The target was a gamma-glutamylcyclotransferase AIG2-like domain-containing protein from Deinococcus.

Target sequence: MMDLPAYVFVYGTLKPGYRNYPVALKAGPHDVVGRATLKGFTMFGLSPEFYPGITEGDGVIEGVVLKYHDMDTALPILDELEELHLDPPGYRRDVLTVHLEDGSLLDCIVYIYIRQSRLQQAGIYSIPTGVWQED

Starting nanobody, numbered sequentially along the chain: QVKLQESGGGLVQPGESLTLSCAVSVRGFSIFAMGWYRQAPGKQREMVASIFSGGTTNYLDSVKGRFTVSRDNTKNTVKLQMNSLKPEDTAIYYCNADIREGRIFTEYWGQGTQVTVSS

A model of the two together, with the target as the first chain:
């Protein structure tokens, strides 16, 4: 029996209006709950791949919370998108507390970058704002 | 160049079955998702069924149990088996594919095939 929340915190290419949001739509019907922040992480970008990752740190990450109507169906699709199945995996899945704009707290699924071999290569740049932008 | 070619539409009576097929021509890229959307007159296009490279399927609630999506990764073909067809299923059905290059996903559409279920 799965005890994971119906919420996912997206901070990169899956945000509404961003390049891969159509994939979030294919993972299933969902509500856009709103903007949120995740504390205790640092954001970086990957060049030339043009997508972000986050790892534990002292920063604040800005993102959006999606509430999937059927997370049991959506989760394996999101996991595949985030390459959890690869060796080495791209991201790991955690459940973390985010802060909504109204100050309330929400436990969300979050994908954390873990491909260490890539992080030791050129083309890693800091995003100190914690805000991924594609424009 | 990615091309999608649909077949299998037609006119049927309620309760009958149809099989839609779509061949996806692509070289050198993986196909993350394949599936079917439909658009009835005066309505927005809606997802009917999707099948992902890992085998997960996702269905519109109103077709669950009646429709089955499947894919053949050797031939890059997606099929939609439509059983117990109802007049409400009347629509143009579009093949859809998401082609993956790393974390870049590009969506492609077929031309559509008409399915008409007489009332």
């Amino acid at each position: 029996m799965m005890d994971l929340p119906a919420y996912v915190f997206v901070y990169g290419t899956l945000k509404p209006g961003y390049r891969n949001y159509p994939v979030a739509l294919k993972a299933g019907p969902h509500d856009v709950v709103g903007r949120a922040t995740l504390k205790g992480f640092t954001m970086f970008g990957l060049s030339p791949e043009f997508y972000p990752g986050i790892t534990e740190g002292d920063g604040v990450i800005e993102g959006v919370v999606l509430k999937y109507h059927d997370m049991d169906t959506a989760l394996p699709i999101l996991d595949e998108l985030e390459e959890l199945h690869l060796d080495p995996p791209g991201y790991r899945r955690d459940v973390l507390t985010v802060h909504l704009e109204d100050g309330s707290l929400l436990d969300c699924i979050v994908y954390i970058y873990i491909r260490q071999s890539r992080l030791q290569q050129a083309g890693i740049y800091s995003i100190p704002t914690g805000v991924w932008q594609e424009d | 160049q990615v091309k999608l070619q649909e077949s299998g539409g037609g006119l049927v009576q309620p309760g009958e079955s149809l099989t839609l097929s779509c061949a996806v021509s692509v070289r050198g890229f993986s196909i993350f998702a394949m599936g079917w959307y439909r658009q009835a007159p005066g309505k927005q296009r809606e997802m009917v069924a999707s099948i992902f490279s890992g085998g997960t399927t996702n269905y519109l609630d109103s077709v669950k149990g009646r429709f089955t999506v499947s894919r053949d990764n050797t031939k890059n073909t997606v099929k939609l088996q439509m059983n117990s067809l109802k007049p409400e299923d009347t629509a143009i059905y579009y093949c859809n594919a998401d082609i993956r290059e790393g974390r870049i996903f590009t969506e492609y559409w077929g031309q559509g095939t008409q399915v008409t279920v007489s009332s």

Nothing here was measured; all structures and outcomes were computed predictions.

The first step changed the binder's S to G at position 53 and G to I at position 102. S53 in CDR2 had hydrogen-bonded to target E80, while G102 in CDR3 had grazed target E83. The pair was predicted to be strongly deleterious, and no reliable complex emerged. Glycine cannot supply serine's hydroxyl, and isoleucine restricts a backbone that glycine leaves flexible, so either could have been responsible.

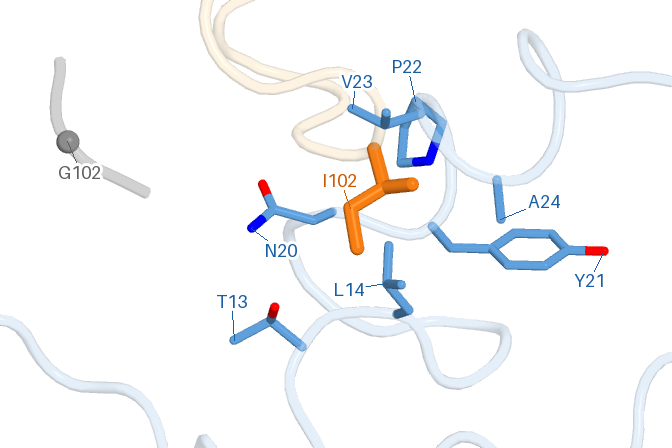
G to I at position 102, overlaid on the earlier pose near target N20 and V23, with the old side chain gray, the new one orange and target residues blue. Here and below, any dashes link polar atoms that lie close in one sampled model; a bond that most other predictions lack is treated as absent in the text.

Next came G to E at position 54, R to E at position 100 and F to R at position 105. The G54 backbone had hydrogen-bonded to target E80. In CDR3, R100 had formed a salt bridge with target E83 and bonded to the backbone of E80 and L81, while F105 had rested on target N20, V23 and L81. These mutations were expected to hurt badly, leaving the pose uncertain. Two new carboxylates facing an acidic patch, and a charge facing nonpolar residues, were plausible causes.

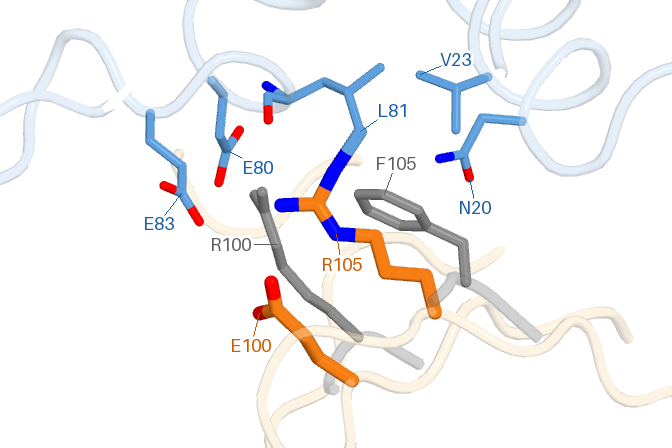
R to E at position 100 and F to R at position 105, with target V23, L81 and E83.

The third step made A to V at position 33 and R to Y at position 103. A33 in CDR1 had no steady contact. R103 in CDR3 had lain against target Y51 and Y91, bonded to the L81 backbone and paired with E82. The variant was superior by the score and became the working design. V33 brushed target K26. Y103 kept a backbone hydrogen bond to target N20, packed against Y51, L81, E82, E83 and Y91, and bonded to E83 and the E82 backbone, although binder F105 lost L81. Broader packing may have outweighed the lost salt bridge, but neither mutation was tested alone.

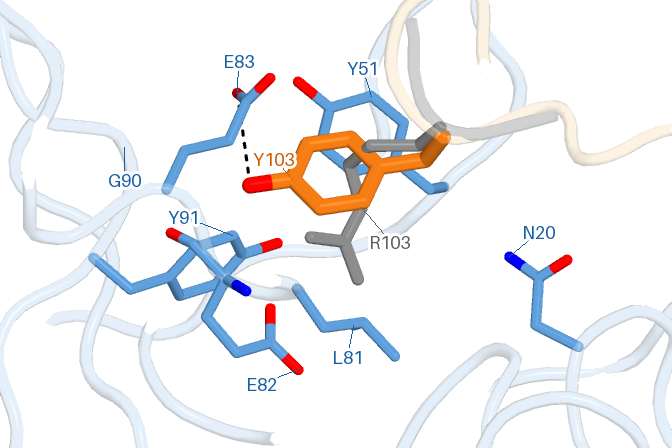
R to Y at position 103, among target Y51, L81, E82, E83 and Y91.

A single mutation followed, F to M at position 52, where the CDR2 ring had packed against target K26 and I77. It was predicted to be strongly deleterious, and the binder could not be placed with confidence. Methionine is also hydrophobic, which suggested that the flat, rigid shape of the ring mattered.

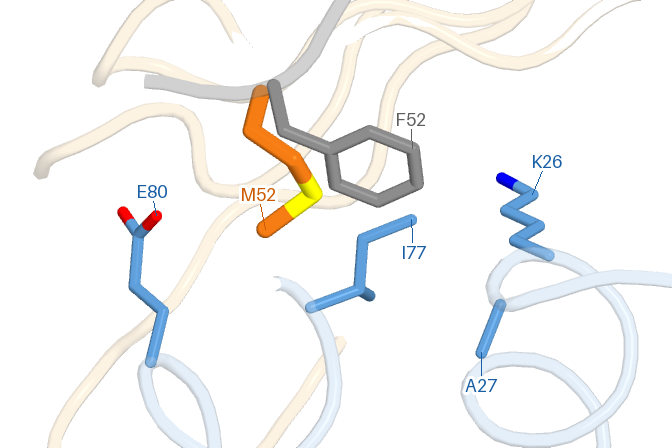
F to M at position 52, near target K26 and I77.

The fifth step combined G to N at position 54 with Y to N at position 103, altering the residue whose backbone held target E80 and removing the ring beside target Y51 and Y91. The result was inferior by the score. N54 kept the backbone bond, packed on target E80 and added a bond to the P76 backbone. N103 bonded to target R19 and N20 but retained only Y51 as a packing partner. The new hydrogen bonds apparently did not make up for the lost packing.

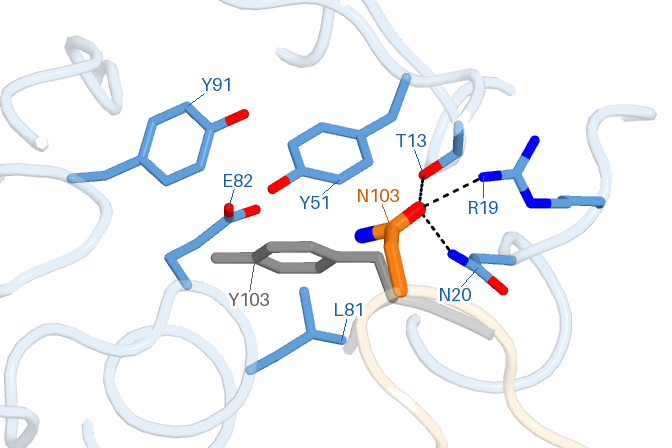
Y to N at position 103, with target R19, N20 and Y51.

Then came F to I at position 32 and Y to D at position 103. F32 in CDR1 had covered target V23, I77, E80 and L81, and Y103 had lain along target E82 and E83. This pair was expected to hurt greatly, and it yielded no dependable pose. Both rings were gone, and aspartate may also have been repelled by the target's glutamates.

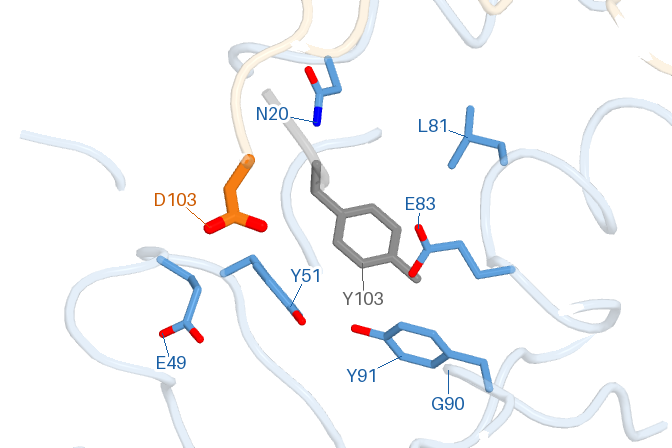
Y to D at position 103, overlaid on the earlier pose near target Y51, E83 and Y91.

The seventh step made three CDR3 mutations: R to S at position 100, Y to K at position 103 and F to K at position 105. The old residues had supplied the salt bridge to target E83 and packing on target Y51, Y91, N20 and V23. The combination was far inferior by the score, with no trustworthy binding mode. Lysines might seem to suit an acidic surface, but they probably could not replace two rings and arginine's hydrogen bonds.

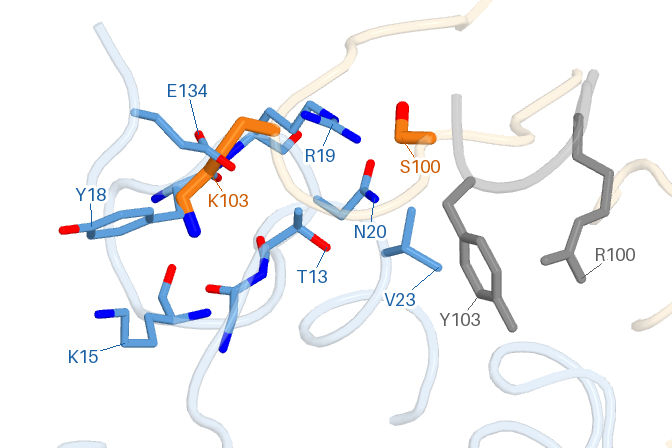
Y to K at position 103 and R to S at position 100, overlaid on the earlier pose near target R19, N20 and V23.

Another step brought F to R at position 32, T to W at position 56 and N to Y at position 96. F32 had covered target V23 and L81, T56 in CDR2 had touched target I77, and N96 in CDR3 had hydrogen-bonded to target K26. Together they were predicted to be highly deleterious, and the placement became unreliable. A charge on the nonpolar patch or crowding by the larger rings could explain this.

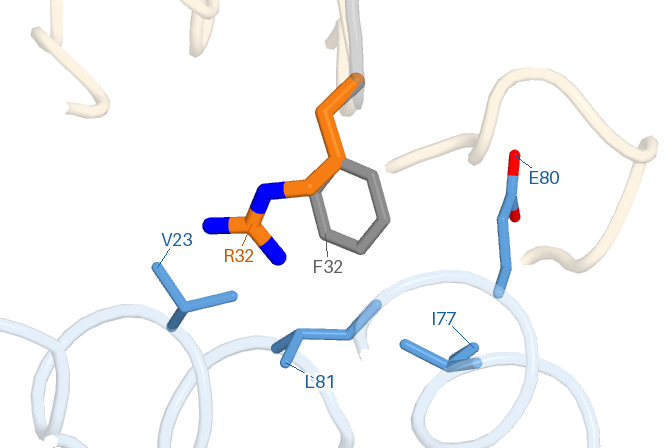
F to R at position 32, overlaid on the earlier pose near target V23, I77, E80 and L81.

The ninth step tried V to I at position 33 and F to L at position 52. Both old residues had met target K26, V33 only lightly, and F52 had also touched I77. Although conservative, the mutations were expected to hurt severely, and no convincing complex formed. Losing the ring at 52 was the likelier cause, given the methionine result, though the larger residue at 33 may have contributed.

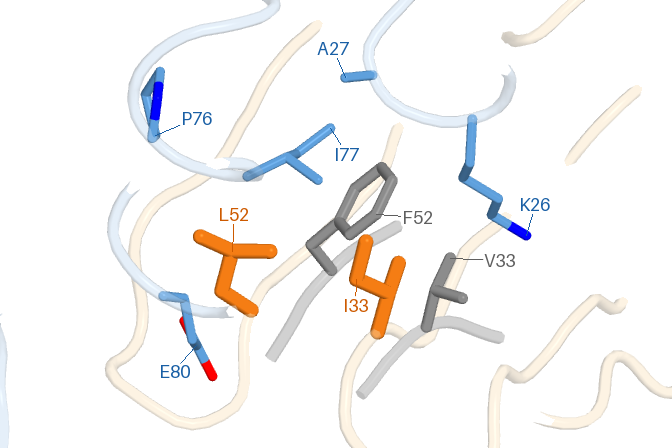
F to L at position 52 and V to I at position 33, near target K26 and I77.

Y to F at position 103 then removed just the hydroxyl from a residue that had bonded to target E83 and the E82 backbone. This was predicted to be neutral, and the working design kept tyrosine. F103 lost those bonds but retained the same packing partners and its backbone bond to target N20, while binder R100 stopped packing on E83. The ring therefore seemed to matter more than the hydroxyl.

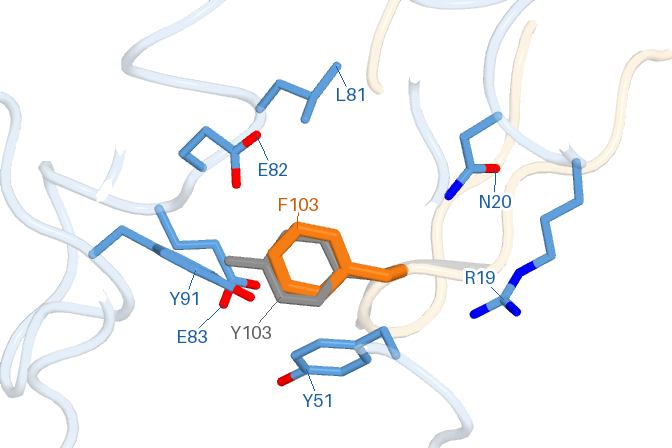
Y to F at position 103, among target Y51, L81, E82 and Y91.

The eleventh step made F to H at position 52, G to H at position 102 and Y to I at position 103. F52 had lain against target K26 and I77, G102 had skimmed target E83, and Y103 had packed beside target Y51 and Y91. By the score the variant was much inferior, and its pose was unresolved. The polarity of histidine at 52, a stiffer loop or the missing ring at 103 could each have contributed.

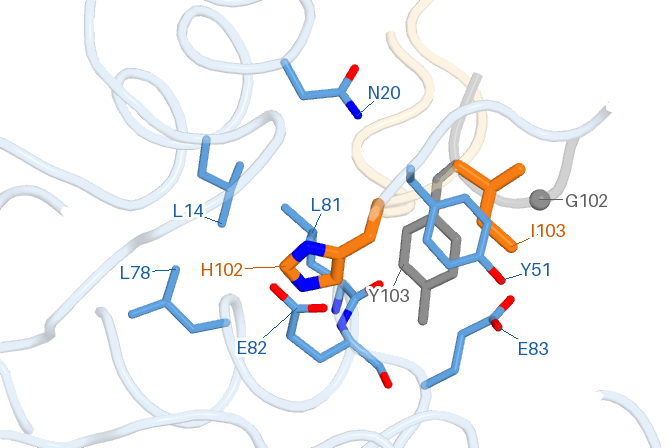
Y to I at position 103 and G to H at position 102, overlaid on the earlier pose near target Y51, L81 and E83.

Next was N to V at position 58, in CDR2, where asparagine had hydrogen-bonded to the backbone of target K26. The mutation was predicted to be beneficial and joined the working design. V58 made only light contact with target K26, T73 and I77, which did little to explain the gain. Perhaps valine was easier to shield from water than an amide, or suited the binder's own strand better.

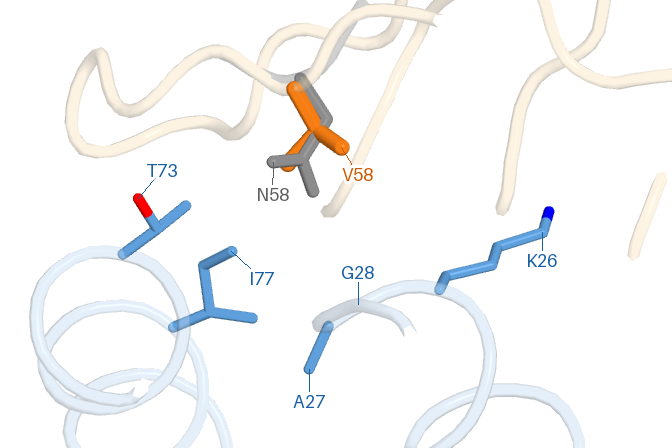
N to V at position 58, near target K26, T73 and I77.

The thirteenth step, F to Y at position 52, added a hydroxyl to the ring lying on target K26 and I77. It was expected to hurt substantially. Y52 still touched I77 but traded packing on K26 for a bond to its backbone, and binder Y103 and F105 gained contacts with target L81. Despite these additions, the site seemed to accommodate a polar tip poorly.

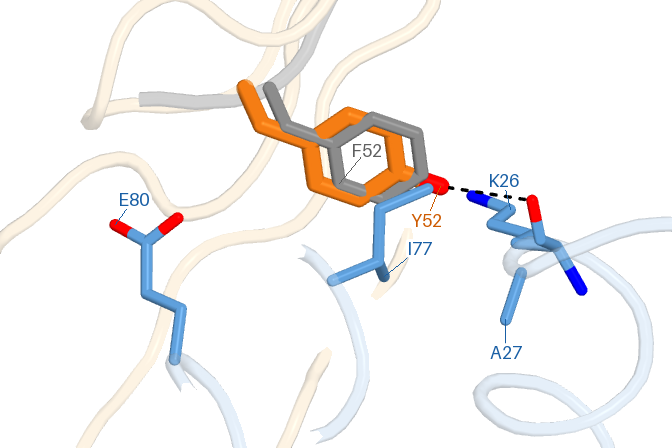
F to Y at position 52, with target K26 and I77.

F to Y at position 52 was then paired with Y to I at position 103, replacing the residues against target K26 and I77 and against target Y51 and Y91. This was predicted to be strongly deleterious, with no credible pose. Since tyrosine at 52 had been costly alone, the share due to isoleucine remained unclear.

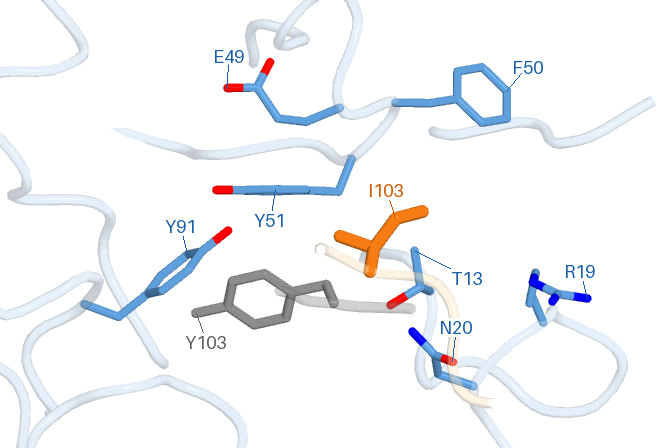
Y to I at position 103, near target N20, Y51 and Y91.

The fifteenth step made S to K at position 53 and D to Y at position 98. S53 had bonded to target E80, and D98 in CDR3 had formed a salt bridge with target K26. The variant was inferior by the score. K53 scarcely reached E80, Y98 packed on target V23 and K26, and the pose shifted. Binder Y37 gained a bond to target K26 and binder D61 met target P29 and H69, but binder F32 lost target V23, E80 and L81. The longer side chains may have pushed the binder off that patch.

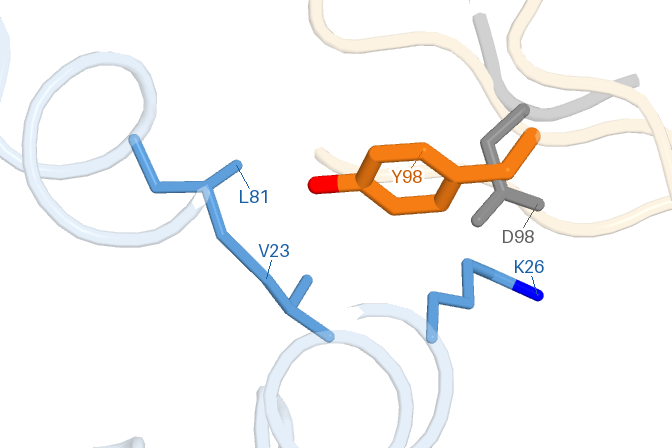
D to Y at position 98, with target V23, K26 and L81.

F to I at position 52 next put a branched side chain where the ring had met target K26 and I77. The mutation was expected to hurt considerably. I52 packed on target I77 and E80 but no longer on K26. As with tyrosine, losing that packing accompanied the decline, suggesting that the nonpolar ring needed to span both K26 and I77.

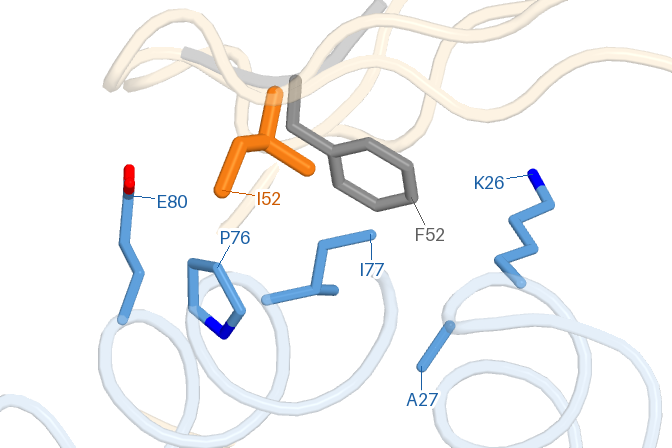
F to I at position 52, with target K26, I77 and E80.

The seventeenth step made F to L at position 29, S to P at position 30 and T to A at position 57. The two CDR1 residues had no steady target contact, and T57 in CDR2 had only grazed target T73. The set was expected to help and was carried forward. Contacts at these positions stayed the same and so offered no explanation. Proline may have steadied CDR1, but no mutation could be credited individually.

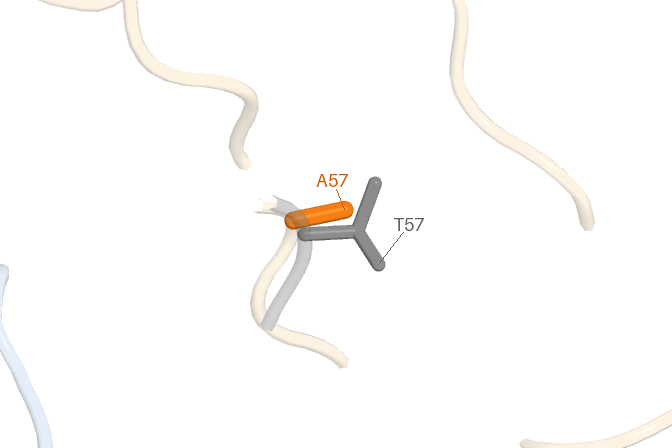
T to A at position 57, with no target residue close enough to be drawn.

This was the best design overall, far superior to the start by the score and with a confidently predicted interface. It carried L29, P30, V33, A57, V58 and Y103.

Final sequence: QVKLQESGGGLVQPGESLTLSCAVSVRGLPIFVMGWYRQAPGKQREMVASIFSGGTAVYLDSVKGRFTVSRDNTKNTVKLQMNSLKPEDTAIYYCNADIREGYIFTEYWGQGTQVTVSS

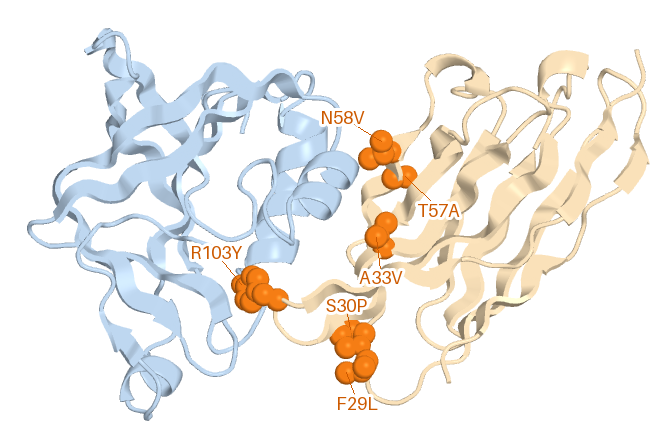
The final complex, with the target pale blue, the binder pale orange and the side chains that differ from the start as orange spheres.

The predictions favored a binder that laid aromatic rings on the target's nonpolar surfaces and matched the charges around them. Binder F52, across target K26 and I77, had the clearest requirement, since methionine, tyrosine and isoleucine were each very costly alone. Position 103 did best with tyrosine or phenylalanine beside target Y51, L81 and Y91. Binder F32 covered target V23 and L81, and F105 covered N20 and V23. Target K26 was met by the binder's N96, D98 and E107, target E80 by S53 and the G54 backbone, and target E83 by R100. Apart from 52 and 103, these positions were changed only in combinations or not at all, so their individual importance was less certain. At the edge, valine was preferred to asparagine at 58.

The predictions argued against acidic residues facing target E80, E82 and E83, charges in place of the rings, bulkier residues at 96 and 98 beside target K26, and giving up broad packing for extra hydrogen bonds.